Scientist: The target is a CdiI immunity protein domain-containing protein from Pseudomonas, and the binder is a 67-residue minibinder.

Target sequence: MTKSSDMVVLRSLLFVFDIENTIDEAREEVIVSKDINADSELVELFDSLLKSDFLIFQSHEREWFIERISFYLGEGANFDEIFSRITTYFDDDVKDQRHFMRVLLSCLKRYQSEGAENS

Starting design: KVKLTEEEQENLNIYKKVLQKYSALMHEAHGSGSKDAQAEVLTEKDKVLDELGLNIYRKIYKAIKRQ

Predicted complex (target, then binder):
């Protein structure tokens, strides 16, 4: 098994926000409608665009994402390897990458415990 | 405001085709439910863009999308 780095795997989870993702033009309108530096709006964005993608993974893979993000946050990692490779639709307005990842982690834990719920 | 030579426009078009190819492959890989499949697609995309020297068009592409 060729092992991609953890950071490439984590980056793949965020591909939905990348301007280089050419699938689903309507996604861009949702992204531009949110202030990603306001926690409640960032949560809404994850719920709208990331939750369904996350729930397609098998349970053990969903737990992998949660465990690895938690590990890197606990180690004091920055996430430059991820954010330097993603060009978000809004000139990379992620002011605090670690905070962004903490909000993401909180959402992923909720999604794992709730299962596939539609809004 | 961005002026492109004929060669630069051709390379931007190639860059866009690479994005379309790998976006479709990411979609397929995601449907498999395997995180490693998606990561492999992104790794290959990075390699292709590096080998073709196309990373420099990412900034131009973002500027065009933002219009």
């Amino acid at each position: 098994m060729t092992k991609s780095s953890d950071m490439v795997v984590l980056r793949s989870l965020l591909f939905v926000f990348d301007i280089e993702n050419t699938i689903d033009e309507a996604r861009e309108e949702v992204i531009v409608s949110k202030d990603i530096n306001a926690d409640s709006e960032l949560v809404e964005l994850f719920d709208s665009l990331l939750k369904s993608d996350f729930l397609i993974f098998q349970s053990h893979e969903r737990e992998w994402f949660i465990e690895r993000i938690s590990f890197y946050l606990g180690e004091g990692a920055n996430f430059d390897e991820i954010f330097s490779r993603i060009t978000t639709y809004f000139d990379d307005d992620v002011k605090d990458q670690r905070h962004f990842m903490r909000v993401l982690l909180s959402c992923l834990k909720r999604y794992q415990s709730e299962g596939a719920e539609n809004s | 405001k961005v002026k492109l030579t004929e060669e630069e426009q051709e390379n931007l078009n190639i860059y866009k085709k690479v994005l379309q190819k790998y976006s479709a492959l990411m979609h397929e890989a995601h449907g498999s439910g395997s995180k490693d499949a998606q990561a492999e697609v992104l790794t290959e995309k990075d390699k292709v863009l590096d080998e073709l020297g196309l990373n420099i068009y990412r900034k131009i592409y973002k500027a065009i999308k933002r219009q």

How does this design sit on the target?

Colleague: Structures and outcomes alike are computed here, so every verdict comes from a prediction, not an assay. The binder uses three helices. On helix 1, Tyr15, Leu19 and Ser23 meet the target loop around Glu20, while Met26 and His30 reach target Phe15 and Phe57. On helix 2, Lys35 lies among aromatic target residues and pairs with target Glu61, and Asp46 pairs with target Arg11 and Arg85. Helix 3 covers target Ile19 and the loop from Thr87 to Tyr89.

Scientist: What does p.Glu40Thr do in the binder?

Colleague: Predicted binding is unchanged. Binder Glu40, on helix 2, only grazes target Ser4, and threonine finds no lasting partner, so little seems to be at stake. The starting design remains the incumbent, the best so far and the parent of the next mutant.

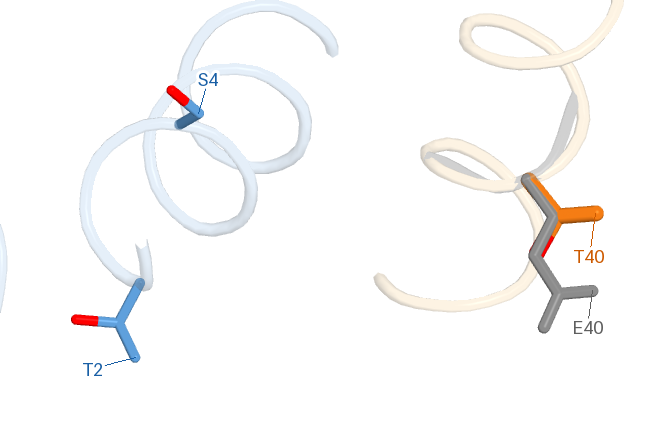
Binder p.Glu40Thr near target Thr2 and Ser4, with the old side chain gray, the new one orange and target residues blue. Throughout, dashed lines are the polar contacts of just the one model drawn; the description keeps to bonds found in a majority of the models.

Scientist: And p.Ser34Lys together with p.Lys65Leu?

Colleague: The modelled interface improves, and both mutations are carried forward. In the binder's loop, Ser34 hardly reaches the target, whereas Lys34 rests against target Gln58. On helix 3, Leu65 gives up lysine's salt bridge to target Glu28 but keeps target Tyr89 and adds Ile19, plausible partners for a nonpolar side chain. Binder Gly33 and Arg66 also gain hydrogen bonds to the target backbone at Gln58 and Phe90, respectively. This mutant alone cannot say which mutation matters.

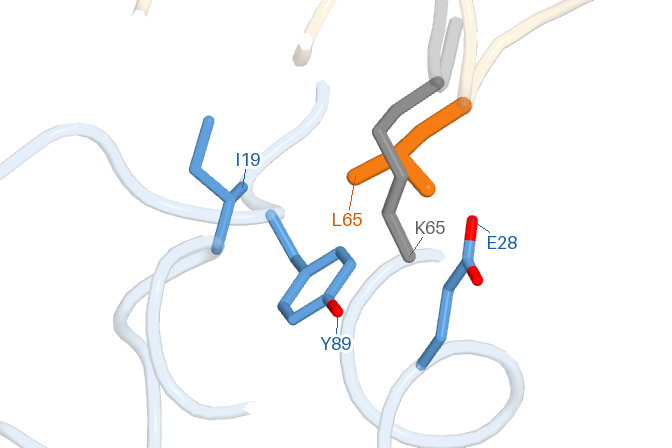
Binder p.Lys65Leu with target Ile19, Glu28 and Tyr89.

Scientist: How does p.Lys35Val fare?

Colleague: Predicted binding is weaker. Binder Lys35 lays its long chain against target Val9, Phe57, Trp64 and Phe65 and forms a salt bridge with Glu61. Short, uncharged valine loses target Trp64, along with the salt bridge and backbone hydrogen bond to Glu61, and the adjacent binder loop lets go of target Gln58. Both reach and charge may count.

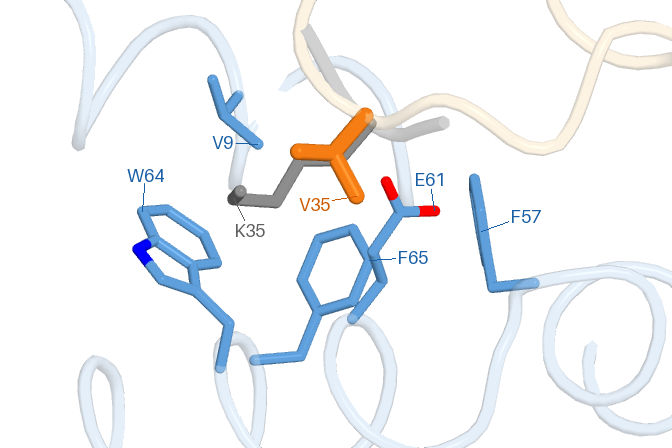
Binder p.Lys35Val with target Val9, Phe57, Glu61, Trp64 and Phe65.

Scientist: What about p.His30Leu, on helix 1?

Colleague: It is predicted to be harmless, but with no gain it is not kept. Leucine cannot make histidine's hydrogen bond to the backbone of target Asp53, yet it still sits against Asp53, Ile56 and Phe57. Covering this patch appears to be enough.

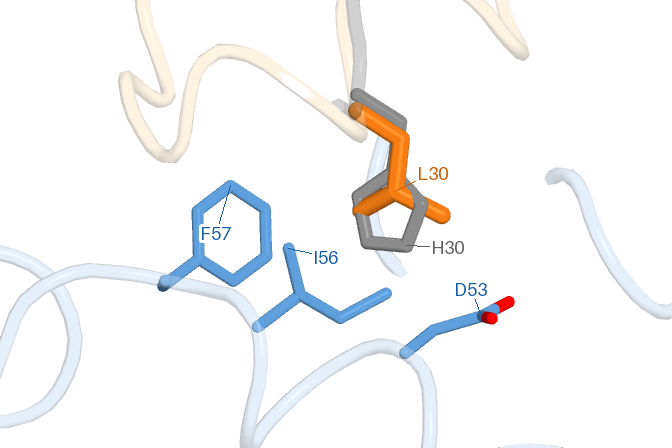
Binder p.His30Leu with target Asp53, Ile56 and Phe57.

Scientist: And p.Leu19Val?

Colleague: Predicted binding stays about level. Either side chain on helix 1 leans on target Glu20. Binder Ser23 loses its hydrogen bond to that residue's backbone, while binder Asp50 gains a salt bridge to target Arg85, so the surrounding changes may offset one another.

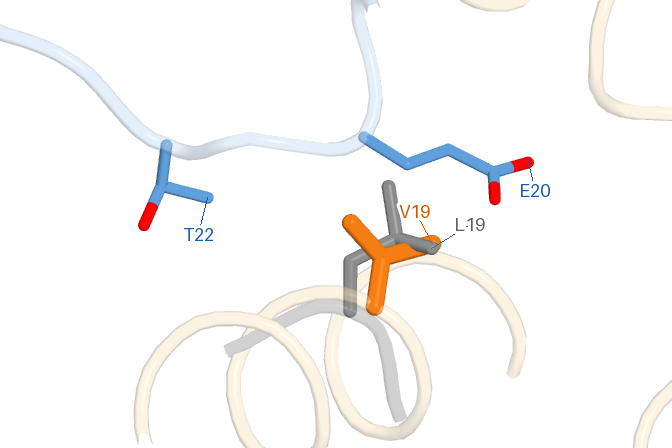
Binder p.Leu19Val with target Glu20 and Thr22.

Scientist: Suppose p.Leu19Val is combined with p.Lys34Ser.

Colleague: The calculation has no clear preference, so the incumbent stays. Binder Val19 still touches target Glu20. With serine restored, the binder loop loses its packing and backbone hydrogen bond to target Gln58. Since valine alone is neutral, those loop contacts look dispensable, which points tentatively to Leu65 as the source of the earlier gain.

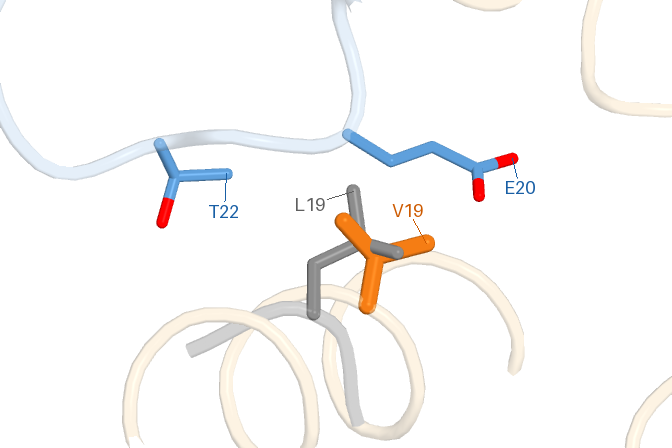
Binder p.Leu19Val in the double mutant, with target Glu20 and Thr22.

Scientist: What comes of p.Tyr15His with p.Leu65Val?

Colleague: The modelled interface deteriorates. Binder Tyr15 lies against target Glu20 and hydrogen-bonds to it, but the shorter histidine scarcely reaches it. Binder Val65 holds target Ile19 and loses Tyr89. Shortening either side chain could be responsible.

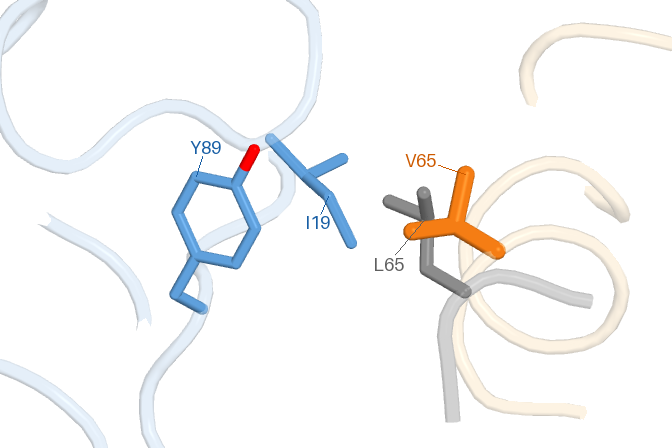
Binder p.Leu65Val with target Ile19 and Tyr89.

Scientist: And p.Gly33Ser, in the binder's loop?

Colleague: Predicted binding is essentially unchanged. Glycine's backbone hydrogen bond with target Gln58 gives way to a hydrogen bond from serine to target Glu61. The binder shifts, so its Tyr15 leaves target Glu20 while its Gln20 and Ser23 settle against that residue. The new arrangement seems a fair exchange, but it is not adopted.

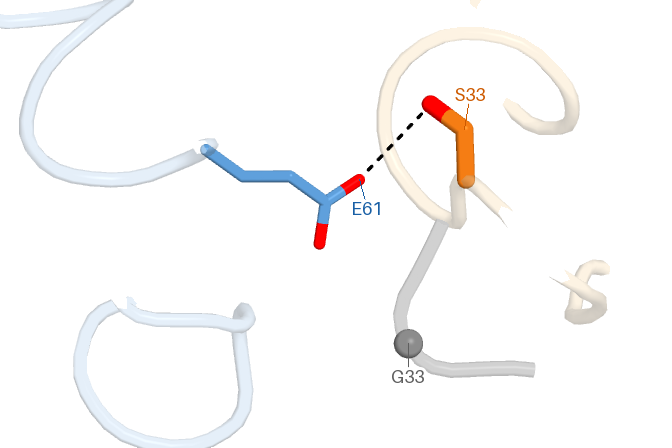
Binder p.Gly33Ser with target Glu61, the old binder laid onto the new pose.

Scientist: How about p.Met26Leu?

Colleague: The calculation treats it as neutral. On helix 1, leucine takes over methionine's contact with target Phe15, as one might expect of a similarly sized hydrophobic residue. Nearby, binder Leu42 loses that ring and binder Gln38 picks up target Ser12.

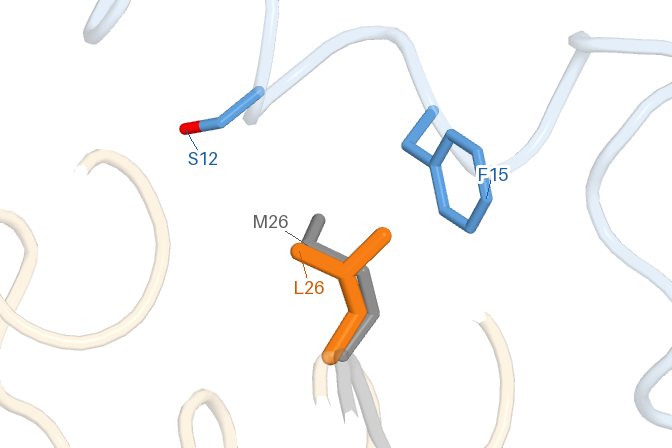
Binder p.Met26Leu with target Ser12 and Phe15.

Scientist: What does p.Asp36Arg do?

Colleague: It is predicted to be harmful. Binder Asp36, on helix 2, only brushes target Val9 and Glu61, and arginine merely brushes Glu61. The binder shifts and its Tyr15 loses target Glu20, but much the same rearrangement costs nothing with p.Gly33Ser. The contacts do not explain the difference.

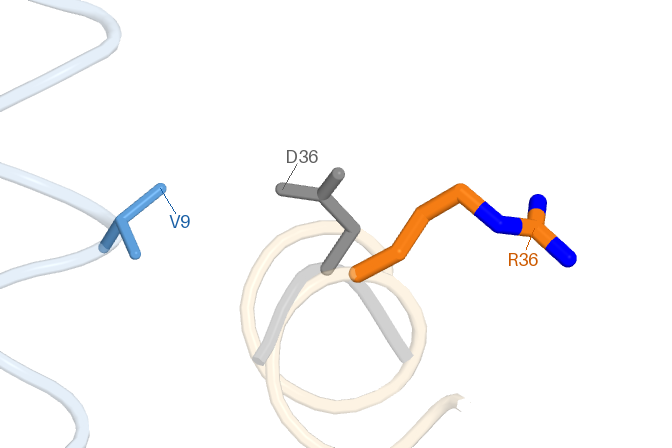
Binder p.Asp36Arg with target Val9.

Scientist: And p.Tyr15Asn paired with p.Leu65Ile?

Colleague: Predicted binding is much weaker. Binder Asn15 has no stable hold on the target, and Ile65, like valine, touches target Ile19 but misses Tyr89. Binder Ser23 also loses its packing against target Thr22 and Ile23. Both mutants at these positions remove the tyrosine and put a beta-branched residue in helix 3, so the blame cannot be divided.

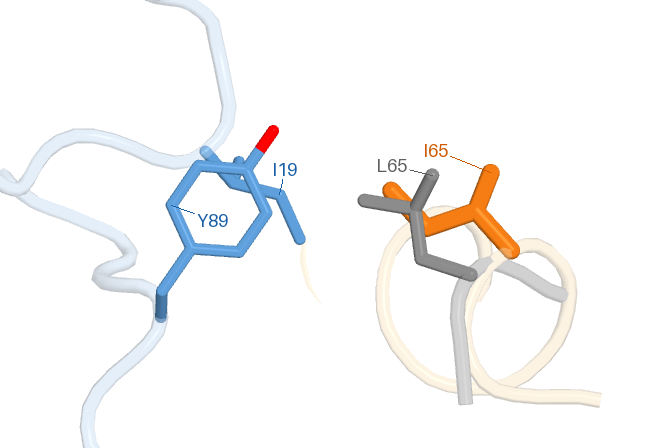
Binder p.Leu65Ile with target Ile19 and Tyr89.

Scientist: What happens with p.Lys35Tyr?

Colleague: It is disfavored by the calculation. Tyrosine meets the same target residues as lysine, keeps the backbone hydrogen bond to target Glu61 and even adds a hydrogen bond to target Trp64. What it lacks, as valine does, is the salt bridge to Glu61. That suggests the positive charge matters and that packing cannot replace it.

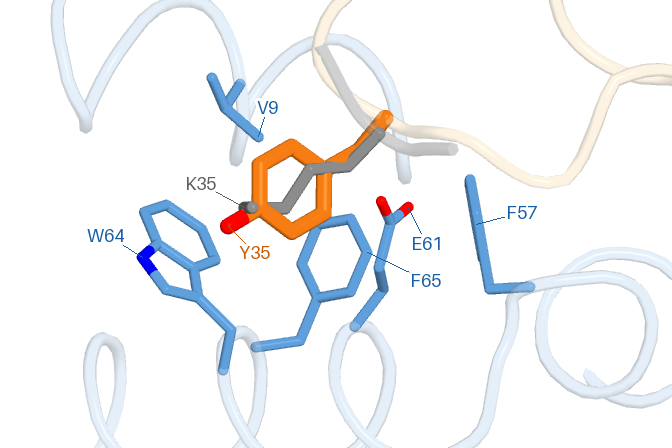
Binder p.Lys35Tyr with target Val9, Phe57, Glu61, Trp64 and Phe65.

Scientist: And p.Leu19Arg?

Colleague: Predicted binding is much stronger, and this mutant becomes the incumbent, with Lys34 and Leu65 retained. Leucine simply rests on target Glu20. Arginine keeps that contact and adds hydrogen bonds to the backbone of target Ile19 and to target Tyr89. Its length and hydrogen-bond donors probably let it tie these target loops together, and its charge should suit the acidic surroundings. Elsewhere, binder Asp50 replaces Asp46 as the salt-bridge partner of target Arg85.

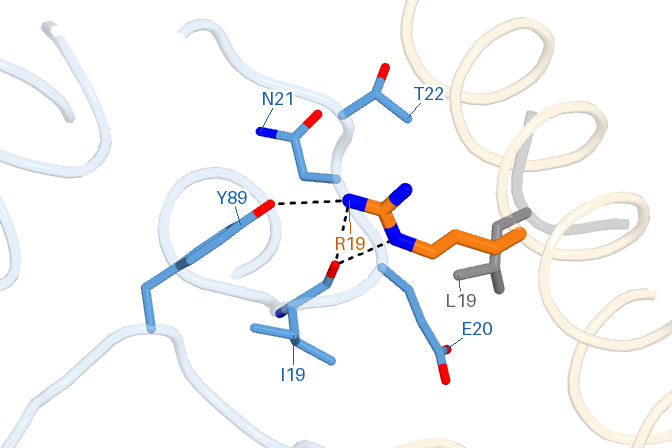
Binder p.Leu19Arg with target Ile19, Glu20, Asn21, Thr22 and Tyr89.

Scientist: How does p.Ala37Lys compare with that incumbent?

Colleague: The modelled interface is no better or worse. Neither alanine nor lysine at this helix 2 position makes a persistent contact with the target, so the added charge apparently has nothing to act on.

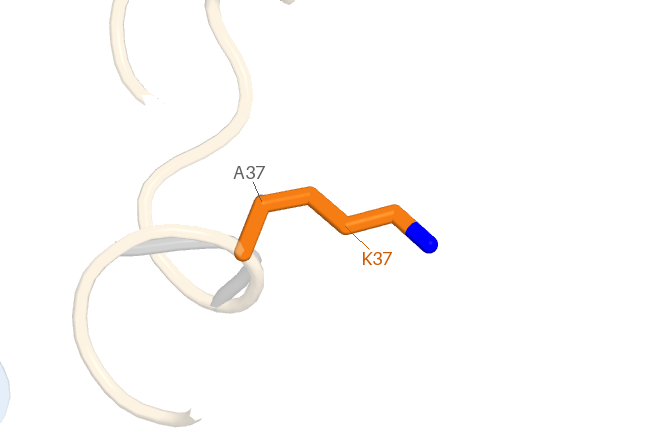
Binder p.Ala37Lys, with no target residue close enough to be drawn.

Scientist: What about p.His30Leu with p.Leu65Lys?

Colleague: Together they leave predicted binding unchanged. Binder Leu30 again keeps the packing without the hydrogen bond to target Asp53. Binder Leu65, which in this incumbent touches only target Ile19, trades that contact for lysine's salt bridge to target Glu28. Perhaps leucine matters less once binder Arg19 engages target Tyr89.

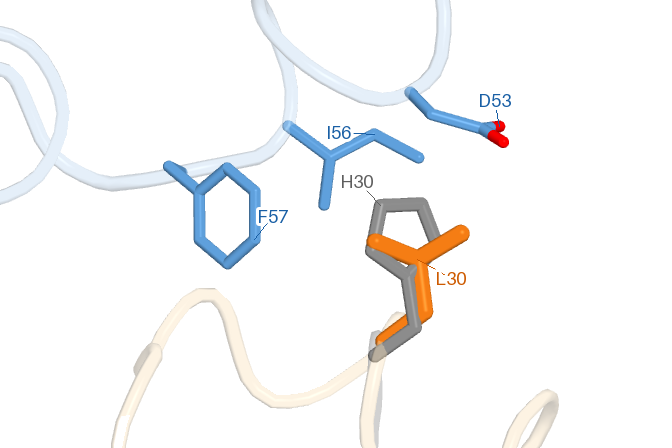
Binder p.His30Leu in the double mutant, with target Asp53, Ile56 and Phe57.

Scientist: And p.His30Leu alone on this incumbent?

Colleague: It is neither favored nor disfavored by the calculation. Leucine stays against target Asp53 and Ile56, though it loses Phe57 as well as the hydrogen bond. This implies that the return to binder Lys65 in the previous mutant is also roughly neutral, with no large opposing effects hidden in the pair.

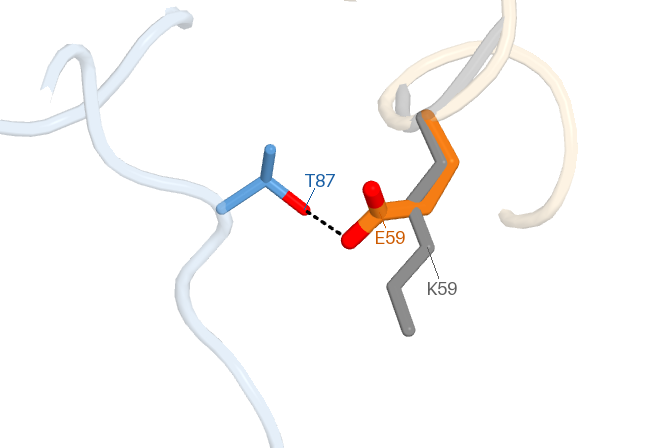
Binder p.Lys59Glu with target Thr87.

Scientist: What does p.Met26Phe do?

Colleague: Predicted binding is unchanged.

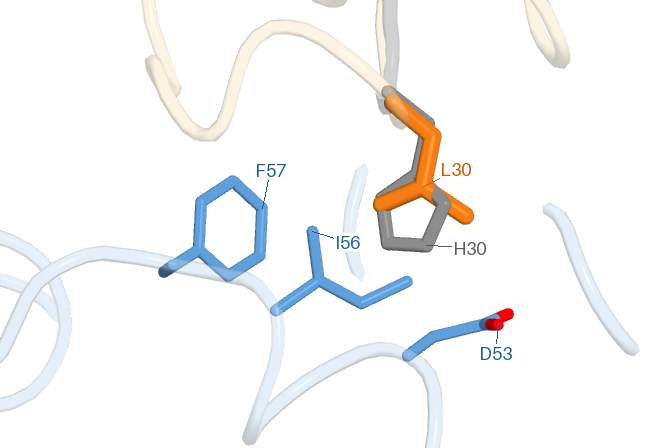

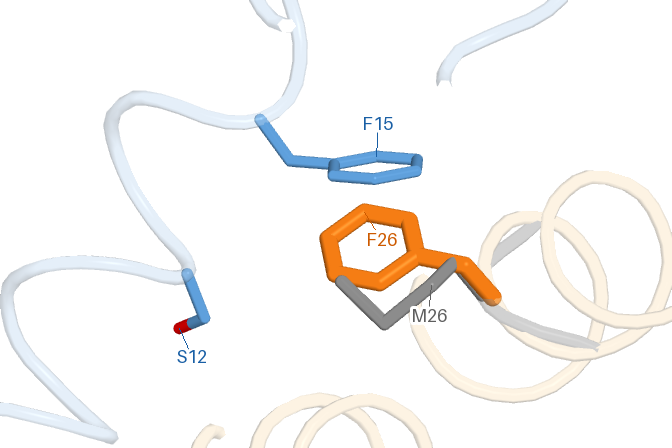

KVKLTEEEQENLNIYKKVRQKYSALMHEAHGSGKKDAQAEVLTEKDKVLDELGLNIYRKIYKAILRQ

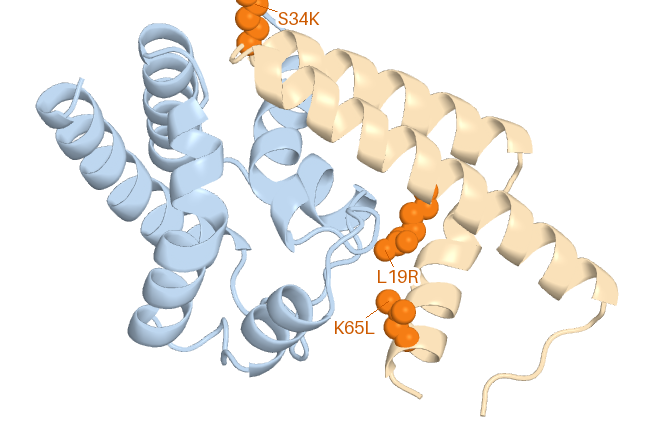